A phenylalanine on a β-strand, with an arginine on either side of it in sequence, is the most distinctive residue of this site. The ring is greasy and its neighbours are charged, so a binder has to satisfy both characters within a few residues. The target is a DUF1795 domain-containing protein from Halomarina, possibly a single domain of it, and its sequence is: MDGPTRDVRLDRRRLLAGVGATGVTALAGCLGVLTGDEPARFGASAATVPDSTLAATGYGHHRTSESPVTRTYEVAGQSRDVEATNVVAEYERAVEIPLVGRFRAAVFAALSTPQVAVLGETFNPVGEMSTDELLAMVQERYEALRDLRRESERRVTVLGEETRATRYAGTALLLGGDVRVEIFLTITEAVAAGGDFVLGIGAYPRVLDDRDEVTAMLESIRHEG

The binder is a minibinder of 81 residues, and its starting sequence is: DDDDFFFGDAKDRFDKKDLAFFFKVLEKFSKGKLDEKEAEERLEELKEEGKKEFLEFFYQVAKAFFPDDKDFLAMIKRFLQ

Computed backbone of the complex, before any changes:
């Protein structure tokens, strides 16, 4: 499964993974993976921003999507394929302009990814990645983001856990490079939530001082598992 | 790819050069480095070219970004008339 995909098959897989979230069913699934009988399937529950925070910050929900990926892990000395489904809730701060439509002034995303916890071990590396490592993954997806350098760090509370939020200063080269926009991008280290890891990402033009709004968005994230 | 970070519907309605001018004005203003005469000359040209929708876009986004900068917003608003 390449890249973000939403279709009927993904919805069916999520429903099946949801049934497997109970203790007995989850254990039976893990045994099948250990014996090689069945692939393991893990689905994240969404991380979302409450409507009250959206109203206070001027952000609105854009879309929530699933991103299934296959990862190989070593469990008990054997390599096993795991189907993990990430959930990304996307938000935007928009300006409505008469006769023109929407200008997207800022974006925010909450990522939820399964820990892939088997026999007390957590195999998803996201839980141990620095914000620099997480940023590298974002840049692989969005090559228009250039020259991102650490600007500041602070502690924020996400889902009751203190975590590091790093703000980067850089440039977005948009419309084939013809439009250069100075930006800030903030990304957090992941926090554990239920069987998932959750992190937040916010980006906005530097001329828009959205730091407090991004902090409010980050600190209001809730997890639906 | 199919969604730029910041444009939404605006990217398909306006010339790239006009959008580049827009961001450059906002960035220079935020740094206290805007040459207002130069900016006003370009805004007058846009008005003469009949680009009313772009000037409205410019004003509305500038107002969203700098709601308390009454002189700056008034300067832009003169070209909407």
């Amino acid at each position: 499964m390449d890249g973000p995909t939403r279709d009927v098959r993904l919805d069916r897989r999520r429903l099946l993974a949801g049934v497997g979230a109970t203790g007995v069913t989850a254990l039976a699934g893990c045994l099948g993976v250990l014996t090689g009988d069945e692939p393991a399937r893990f689905g994240a529950s969404a991380a979302t921003v409450p409507d009250s925070t959206l109203a206070a910050t001027g952000y609105g929900h854009h879309r929530t999507s699933e991103s299934p990926v296959t990862r190989t892990y070593e469990v008990a000395g054997q390599s096993r394929d795991v189907e993990a489904t990430n959930v990304v809730a996307e938000y935007e701060r928009a300006v409505e302009i008469p006769l023109v439509g929407r200008f997207r002034a800022a974006v925010f995303a909450a990522l939820s990814t399964p820990q892939v916890a088997v026999l007390g071990e957590t195999f998803n590396p996201v839980g141990e990645m620095s914000t620099d490592e997480l940023l590298a993954m974002v840049q692989e997806r969005y090559e228009a983001l250039r020259d991102l350098r650490r600007e500041s760090e602070r502690r924020v509370t996400v889902l009751g856990e203190e975590t590091r939020a790093t703000r980067y200063a850089g440039t977005a080269l948009l419309l084939g490079g013809d439009v250069r926009v100075e930006i800030f991008l903030t990304i957090t280290e992941a926090v554990a939530a239920g069987g998932d890891f959750v992190l937040g990402i916010g980006a906005y033009p530097r001329v828009l001082d959205d730091r407090d709004e991004v902090t409010a968005m980050l600190e209001s994230i809730r997890h639906e598992g | 790819d199919d969604d730029d970070f910041f444009f939404g519907d605006a990217k398909d309605r306006f010339d790239k050069k006009d959008l580049a001018f827009f961001f450059k004005v906002l960035e220079k203003f935020s740094k206290g480095k805007l040459d207002e005469k130069e900016a006003e000359e370009r805004l007058e040209e846009l008005k003469e070219e009949g680009k009313k929708e772009f000037l409205e876009f410019f004003y509305q986004v500038a107002k969203a970004f700098f709601p308390d900068d009454k002189d700056f917003l008034a300067m832009i608003k003169r070209f909407l008339q």

The structures here are computed, and so is every verdict on whether a change raises, lowers or preserves binding; nothing has been measured.

The phenylalanine is F103 of the target, between R102 and R104. In the starting model, binder residues F7, F23, F57, V61 and F65 all pack against it. Helix 1 of the binder also reaches Y142, L145, L174 and L175 of the target, the loop after it runs along L99 to R102, and helix 2 passes D178, E182 and V207. Each variant below is built on the running best, which changes only when a variant is predicted to improve on it.

The first variant is K11F, in the loop after helix 1. K11 packs on the target's L175, with its charged end making no listed partner. After K11F, the binder is predicted to show a loss in affinity relative to the running best. F11 does gain contact with F103 and L174 while keeping L175. However, F7 lets go of L175, and D9 loses its side-chain hydrogen bond to the backbone of R102. A likely reason is bulk: the large ring seems to win its contacts at its neighbours' expense.

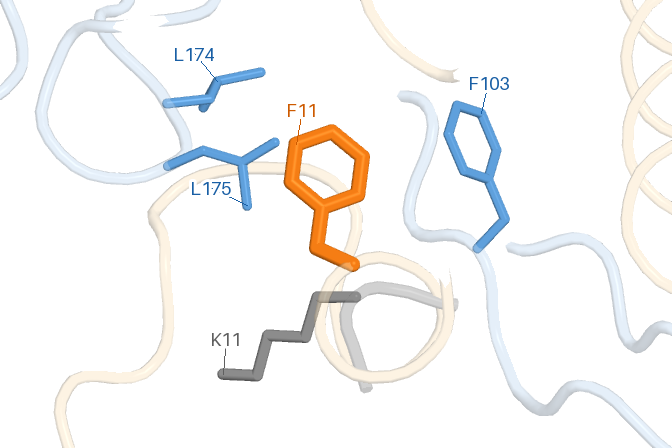
Close-up of K11F, with the old side chain in gray, the new one in orange and the target's F103, L174 and L175 in blue. These views use one predicted model apiece and draw its polar contacts as dashes; a bond that most other predictions lack is treated as absent in the text.

Next comes E27G, in the middle of helix 2. E27 hydrogen-bonds through its side chain to the backbone of the target's E182 and packs on E182 and V207, although its negative charge lies close to that of E182. For binding to the target, E27G is predicted to be harmful. G27 keeps only a marginal contact with V207, and F65 loses its packing on F103 and V207. Glycine has no side chain with which to replace the hydrogen bond, which probably matters more than relief from the like charge.

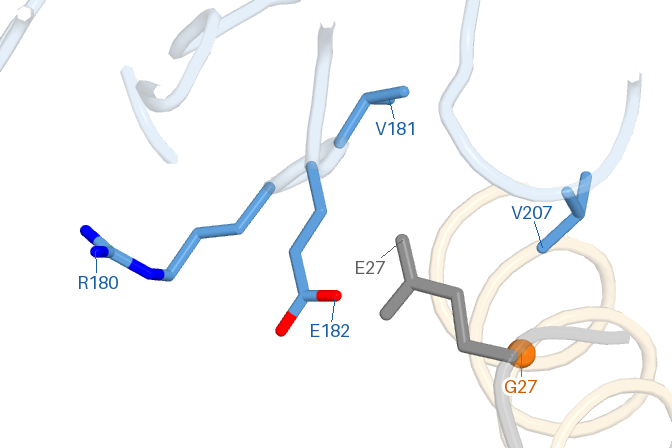
Close-up of E27G, with the target's R180, V181, E182 and V207.

The third variant joins two substitutions, R13K+F57A. R13, in the loop, hydrogen-bonds to the backbone of the target's L99 and packs on V100; F57, on helix 4, packs on I97 and F103. In terms of binding the target, the pair presumably makes the binder inferior to the running best. K13 keeps V100 but not the hydrogen bond, and A57 keeps I97 but not F103. Alanine is probably too small to cover both target residues, though the pair cannot tell us how much each substitution costs.

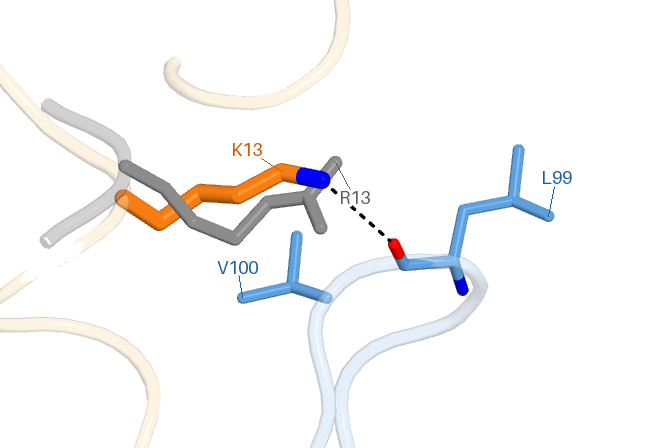
Close-up of R13K, with the target's L99 and V100.

E27H returns to the middle of helix 2, where E27 still holds the backbone of E182 and packs on E182 and V207. After E27H, the binder is predicted to show a large loss in affinity relative to the running best. H27 packs on E182 alone; the hydrogen bond and the contact with V207 are both gone. As with glycine, the missing hydrogen bond is the likeliest cause. Histidine can be polar and even positively charged, but neither property appears to make up for it here.

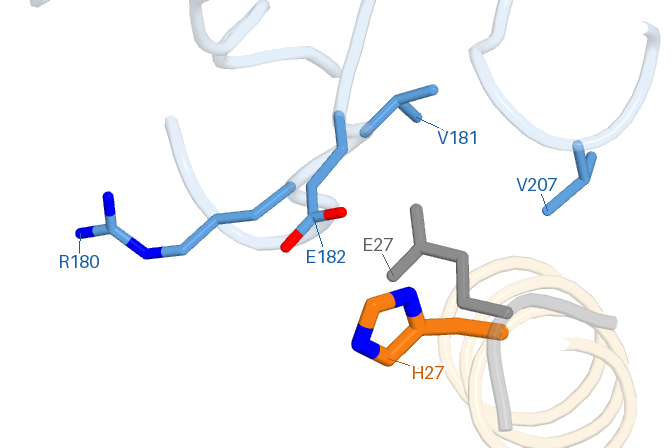
Close-up of E27H, with the target's R180, V181, E182 and V207.

K31D reverses a charge further along helix 2. K31 forms a salt bridge with the target's E182, which looks like a sensible match of opposites. For binding to the target, K31D is predicted to be beneficial. D31 gives up E182 and forms a salt bridge with R206 instead, while K16 gains a hydrogen bond to the backbone of L175. The new charge pair is as natural as the old one; why it should be better, the contacts do not show. K31D is carried forward into the running best.

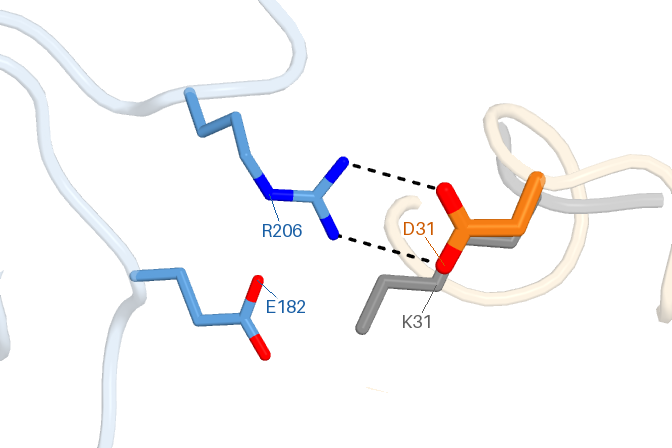
Close-up of K31D, with the target's E182 and R206.

D4S lies on helix 1. D4 touches the target through its own backbone, which hydrogen-bonds to R104; its side chain makes no listed contact. In terms of binding the target, D4S presumably leaves the binder on par with the running best. S4 keeps the same backbone hydrogen bond, and the only listed loss is K16's hydrogen bond to L175. When the backbone does the work, a change of side chain can reasonably be expected to matter little.

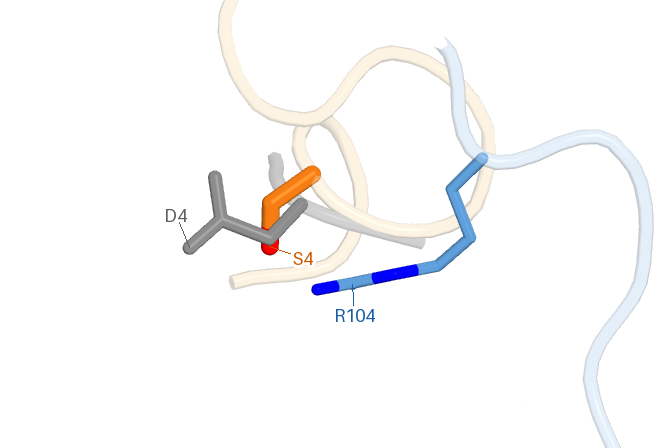
Close-up of D4S, with the target's R104.

D9H changes a loop residue with a rich set of contacts. D9 packs on the target's G101 and R102, pairs backbone to backbone with R102, and adds a side-chain hydrogen bond to the R102 backbone. After D9H, the binder is predicted to show parity in affinity with the running best. H9 drops all of these and packs on F103, where A10 and F14 now join it. The aromatic ring of histidine suits F103, so new packing may offset the lost hydrogen bonds. The substitution is not kept.

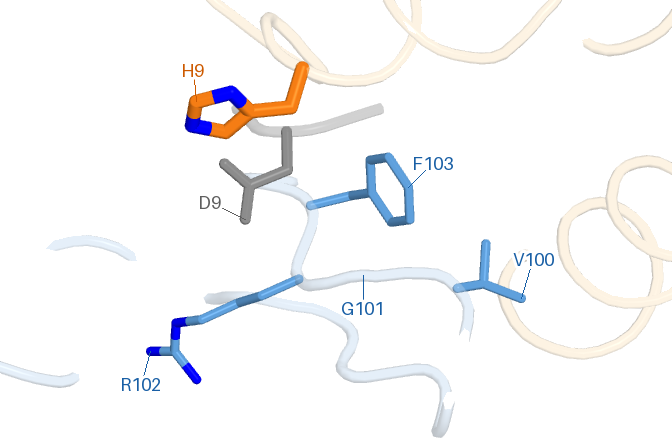
Close-up of D9H, with the target's V100, G101, R102 and F103.

F6M+F65M replaces two phenylalanines with methionine. F6, on helix 1, packs on a broad patch of the target: A105, A106, L174, I183, A203, Y204 and P205. F65, on helix 4, covers F103, A105, P205, V207 and L208. For binding to the target, F6M+F65M is predicted to be very harmful. M6 retains P205 and picks up F103, M65 retains F103 and V207, and F5 loses Y142 and L145. Methionine is greasy but lacks an aromatic ring, and here it covers less surface. The two losses cannot be separated.

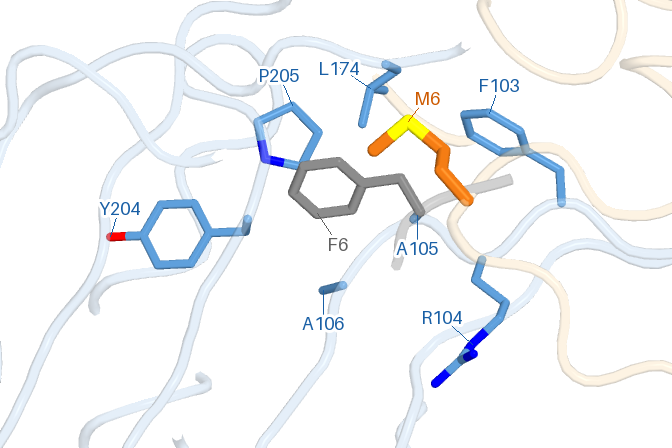
Close-up of F6M, with the target's F103, R104, A105, A106, L174, Y204 and P205.

F6A+L26F tests position 6 again, this time with a substitution on helix 2. F6 has the same broad patch beneath it, while L26 has only a marginal contact with the target's V207. In terms of binding the target, the pair presumably makes the binder inferior to the running best. A6 packs on F103 alone among side chains, F26 gains nothing appreciable, and F5 again loses Y142 and L145. The small alanine probably leaves the patch uncovered, though F26 may contribute to the loss.

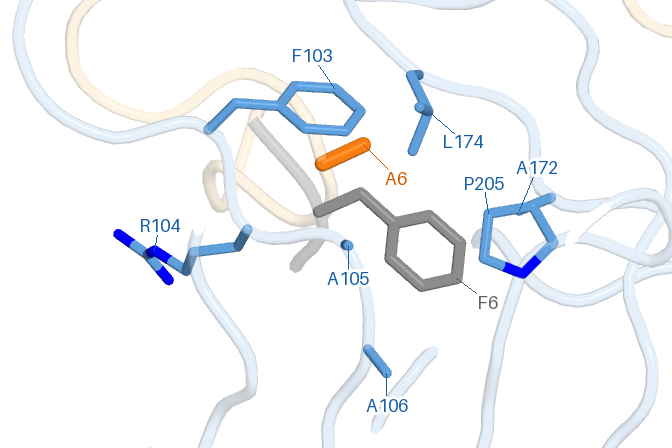
Close-up of F6A, with the target's F103, R104, A105, A106, A172, L174 and P205.

F57V looks at position 57 on its own. F57 packs on the target's I97 and F103 from helix 4. After F57V, the binder is predicted to show a large loss in affinity relative to the running best. V57 keeps I97 and adds V100, but F103 is lost, as it was with alanine. Valine is greasy enough but smaller and not aromatic, so it is probably a poor partner for F103. Why it fares worse than alanine did in the earlier pair is not clear from the contacts.

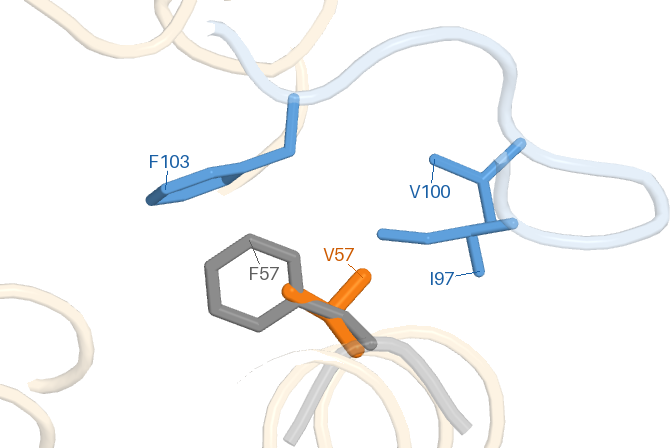
Close-up of F57V, with the target's I97, V100 and F103.

F5Y adds a single hydroxyl group on helix 1. F5 packs on the target's V107, Y142, L145 and A203. For binding to the target, F5Y is predicted to be harmful. Y5 keeps only V107. The ring is still there, so the likely trouble is the added polar group, which fits poorly among mostly greasy neighbours.

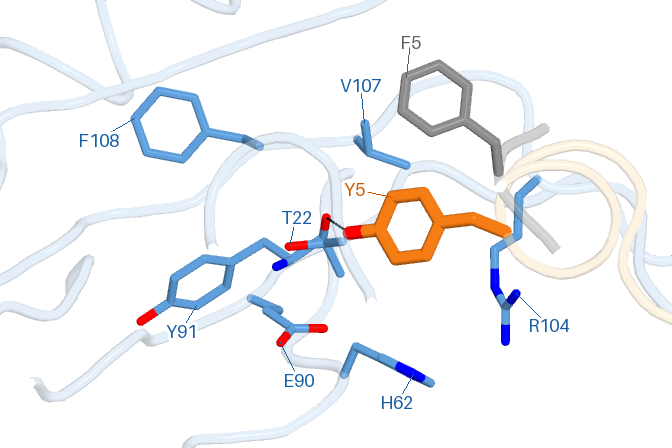
Close-up of F5Y, with the target's T22, H62, E90, Y91, R104, V107 and F108.

A10I enlarges a small loop residue. A10 has no more than a marginal contact with the target's R102. In terms of binding the target, A10I presumably makes the binder superior to the running best. I10 packs on F103, and D3 gains contact with L175, including a hydrogen bond to its backbone. A larger, greasy side chain next to an exposed ring is a plausible source of the gain, and no listed contact is lost in exchange. A10I joins K31D in the running best.

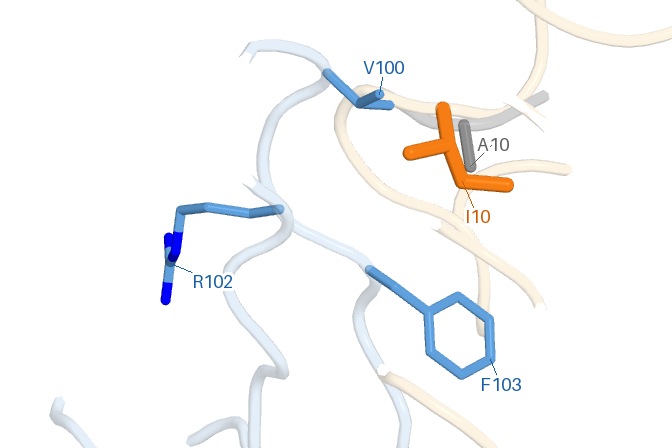
Close-up of A10I, with the target's V100, R102 and F103.

D31W revisits position 31, where the aspartate carried forward earlier forms its salt bridge with the target's R206. After D31W, the binder is predicted to show a large loss in affinity relative to the running best. W31 packs on E182, the salt bridge disappears, and F65 loses its contact with F103. Tryptophan has no charge to offer R206, and a large aromatic ring is an unpromising partner for an acid.

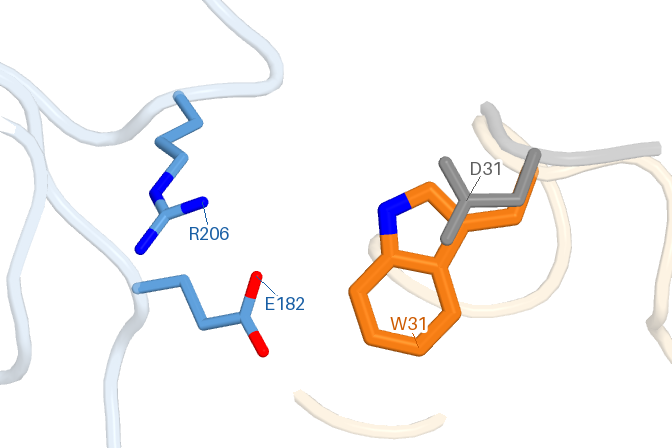
Close-up of D31W, with the target's E182 and R206.

D4E+F7L makes two substitutions on helix 1. D4 contributes its backbone hydrogen bond to the target's R104; F7 packs on F103, L174 and L175 and pairs backbone to backbone with R104. For binding to the target, D4E+F7L is predicted to be beneficial. E4 has only a slight contact with R104, and L7 keeps L174 and L175 but leaves F103. On paper this is a net loss of contacts, so they do not explain the gain. Leucine is at least a natural match for two leucines, but the credit cannot be divided. Both substitutions are carried forward.

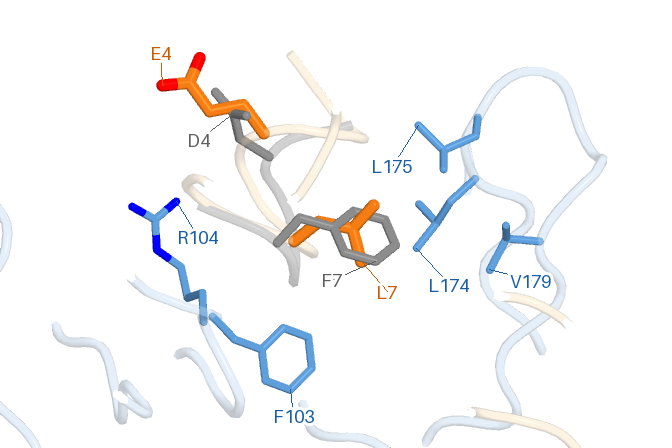
Close-up of F7L and D4E, with the target's F103, R104, L174, L175 and V179.

F14A trims a ring at the end of the loop. F14 packs on the target's V100. In terms of binding the target, F14A presumably makes the binder inferior to the running best. A14 has no lasting contact with the target, and nearby I10 loses F103 while V61 loses V95. Alanine is probably too short to reach V100, and the neighbouring packing appears to suffer with it.

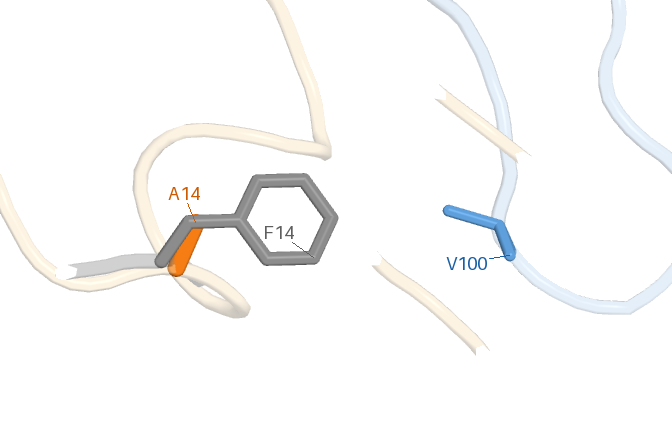
Close-up of F14A, with the target's V100.

L19M swaps one greasy side chain for another on helix 2. L19 makes only marginal contact with the target's L175 and V179. After L19M, the binder is predicted to show parity in affinity with the running best. M19 packs on L175, and L7 regains a backbone pairing with R104. The two side chains are similar in size and polarity, so a small effect is unsurprising. The leucine stays.

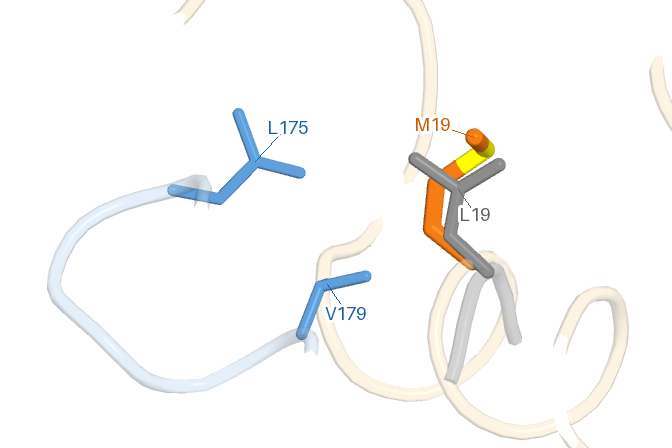
Close-up of L19M, with the target's L175 and V179.

L26K+F66W alters two residues near the target's V207: L26 on helix 2 and F66 in the loop after helix 4. Each touches V207 only marginally. For binding to the target, L26K+F66W is predicted to be very harmful. Both new residues pack on V207, and W66 adds a hydrogen bond to its backbone. Meanwhile S30 loses V207, E53 loses V100, and D31 loses its salt bridge with R206. That lost charge pair may be part of the cost, but neither substitution can be singled out.

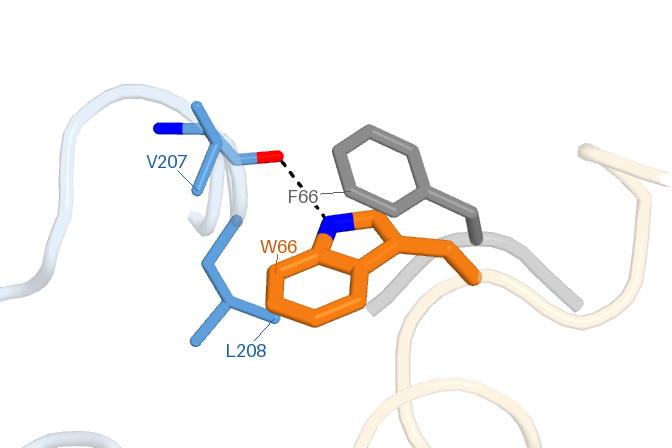
Close-up of F66W, with the target's V207 and L208.

E27F puts a large ring where E27 holds the backbone of the target's E182 and packs on E182 and V207. In terms of binding the target, E27F presumably makes the binder inferior to the running best. F27 packs on V181, E182, R206 and V207, a wider footprint than the glutamate had. Yet the hydrogen bond is gone, as it was with glycine and histidine, and phenylalanine has no polar group to restore it. Extra packing does not seem to compensate.

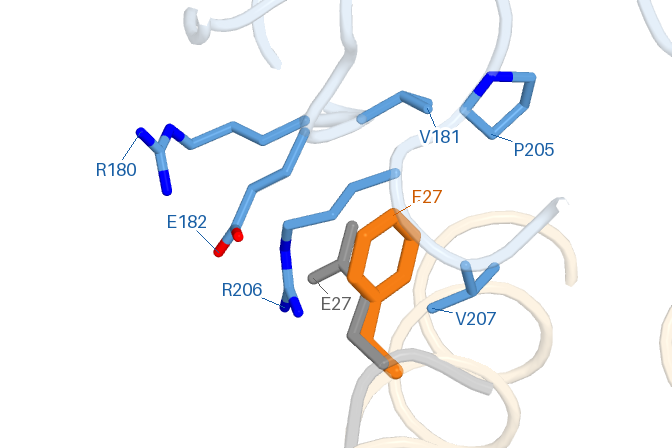
Close-up of E27F, with the target's R180, V181, E182, P205, R206 and V207.

The overall best is therefore the running best that carries K31D, A10I and D4E+F7L, predicted to bind far better than the starting design. Its sequence is: DDDEFFLGDIKDRFDKKDLAFFFKVLEKFSDGKLDEKEAEERLEELKEEGKKEFLEFFYQVAKAFFPDDKDFLAMIKRFLQ

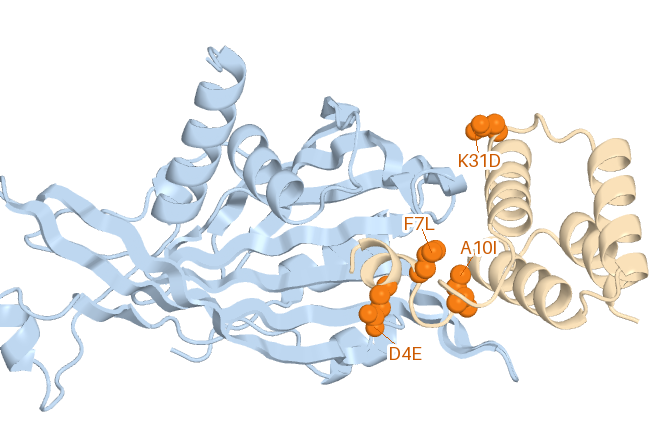
The whole final complex, with the target in pale blue, the binder in pale orange and the side chains that differ from the start as orange spheres.

What does this target want from a binder? The predictions favor greasy cover over F103 and its surroundings. Position 57 calls for phenylalanine, since both smaller residues tried there lose F103, although alanine was tested only alongside R13K. Position 10 favors isoleucine over alanine, and position 14 needs a side chain large enough to reach V100. Position 5 favors phenylalanine without a hydroxyl, against V107, Y142 and L145. Phenylalanine also looks right at positions 6 and 65, but with less certainty, because every test there involved a second substitution.

The polar positions ask for specific partners. Position 27 favors glutamate, whose side chain holds the backbone of E182; glycine, histidine and phenylalanine all lose that bond and all fare worse. Position 31 favors aspartate facing R206 over both lysine and tryptophan. Leucine at position 7 suits L174 and L175, but its benefit was seen only together with D4E. Positions 4, 9 and 19 look forgiving, each having accepted one single substitution at no predicted cost.

The things to avoid are a bulky ring at position 11, which appears to disturb its neighbours, trimmed side chains at 14 and 57, and the combined change at 26 and 66. The broader lesson is that a longer list of contacts is no guarantee: K11F and E27F both gain packing partners, and both are predicted to bind less well.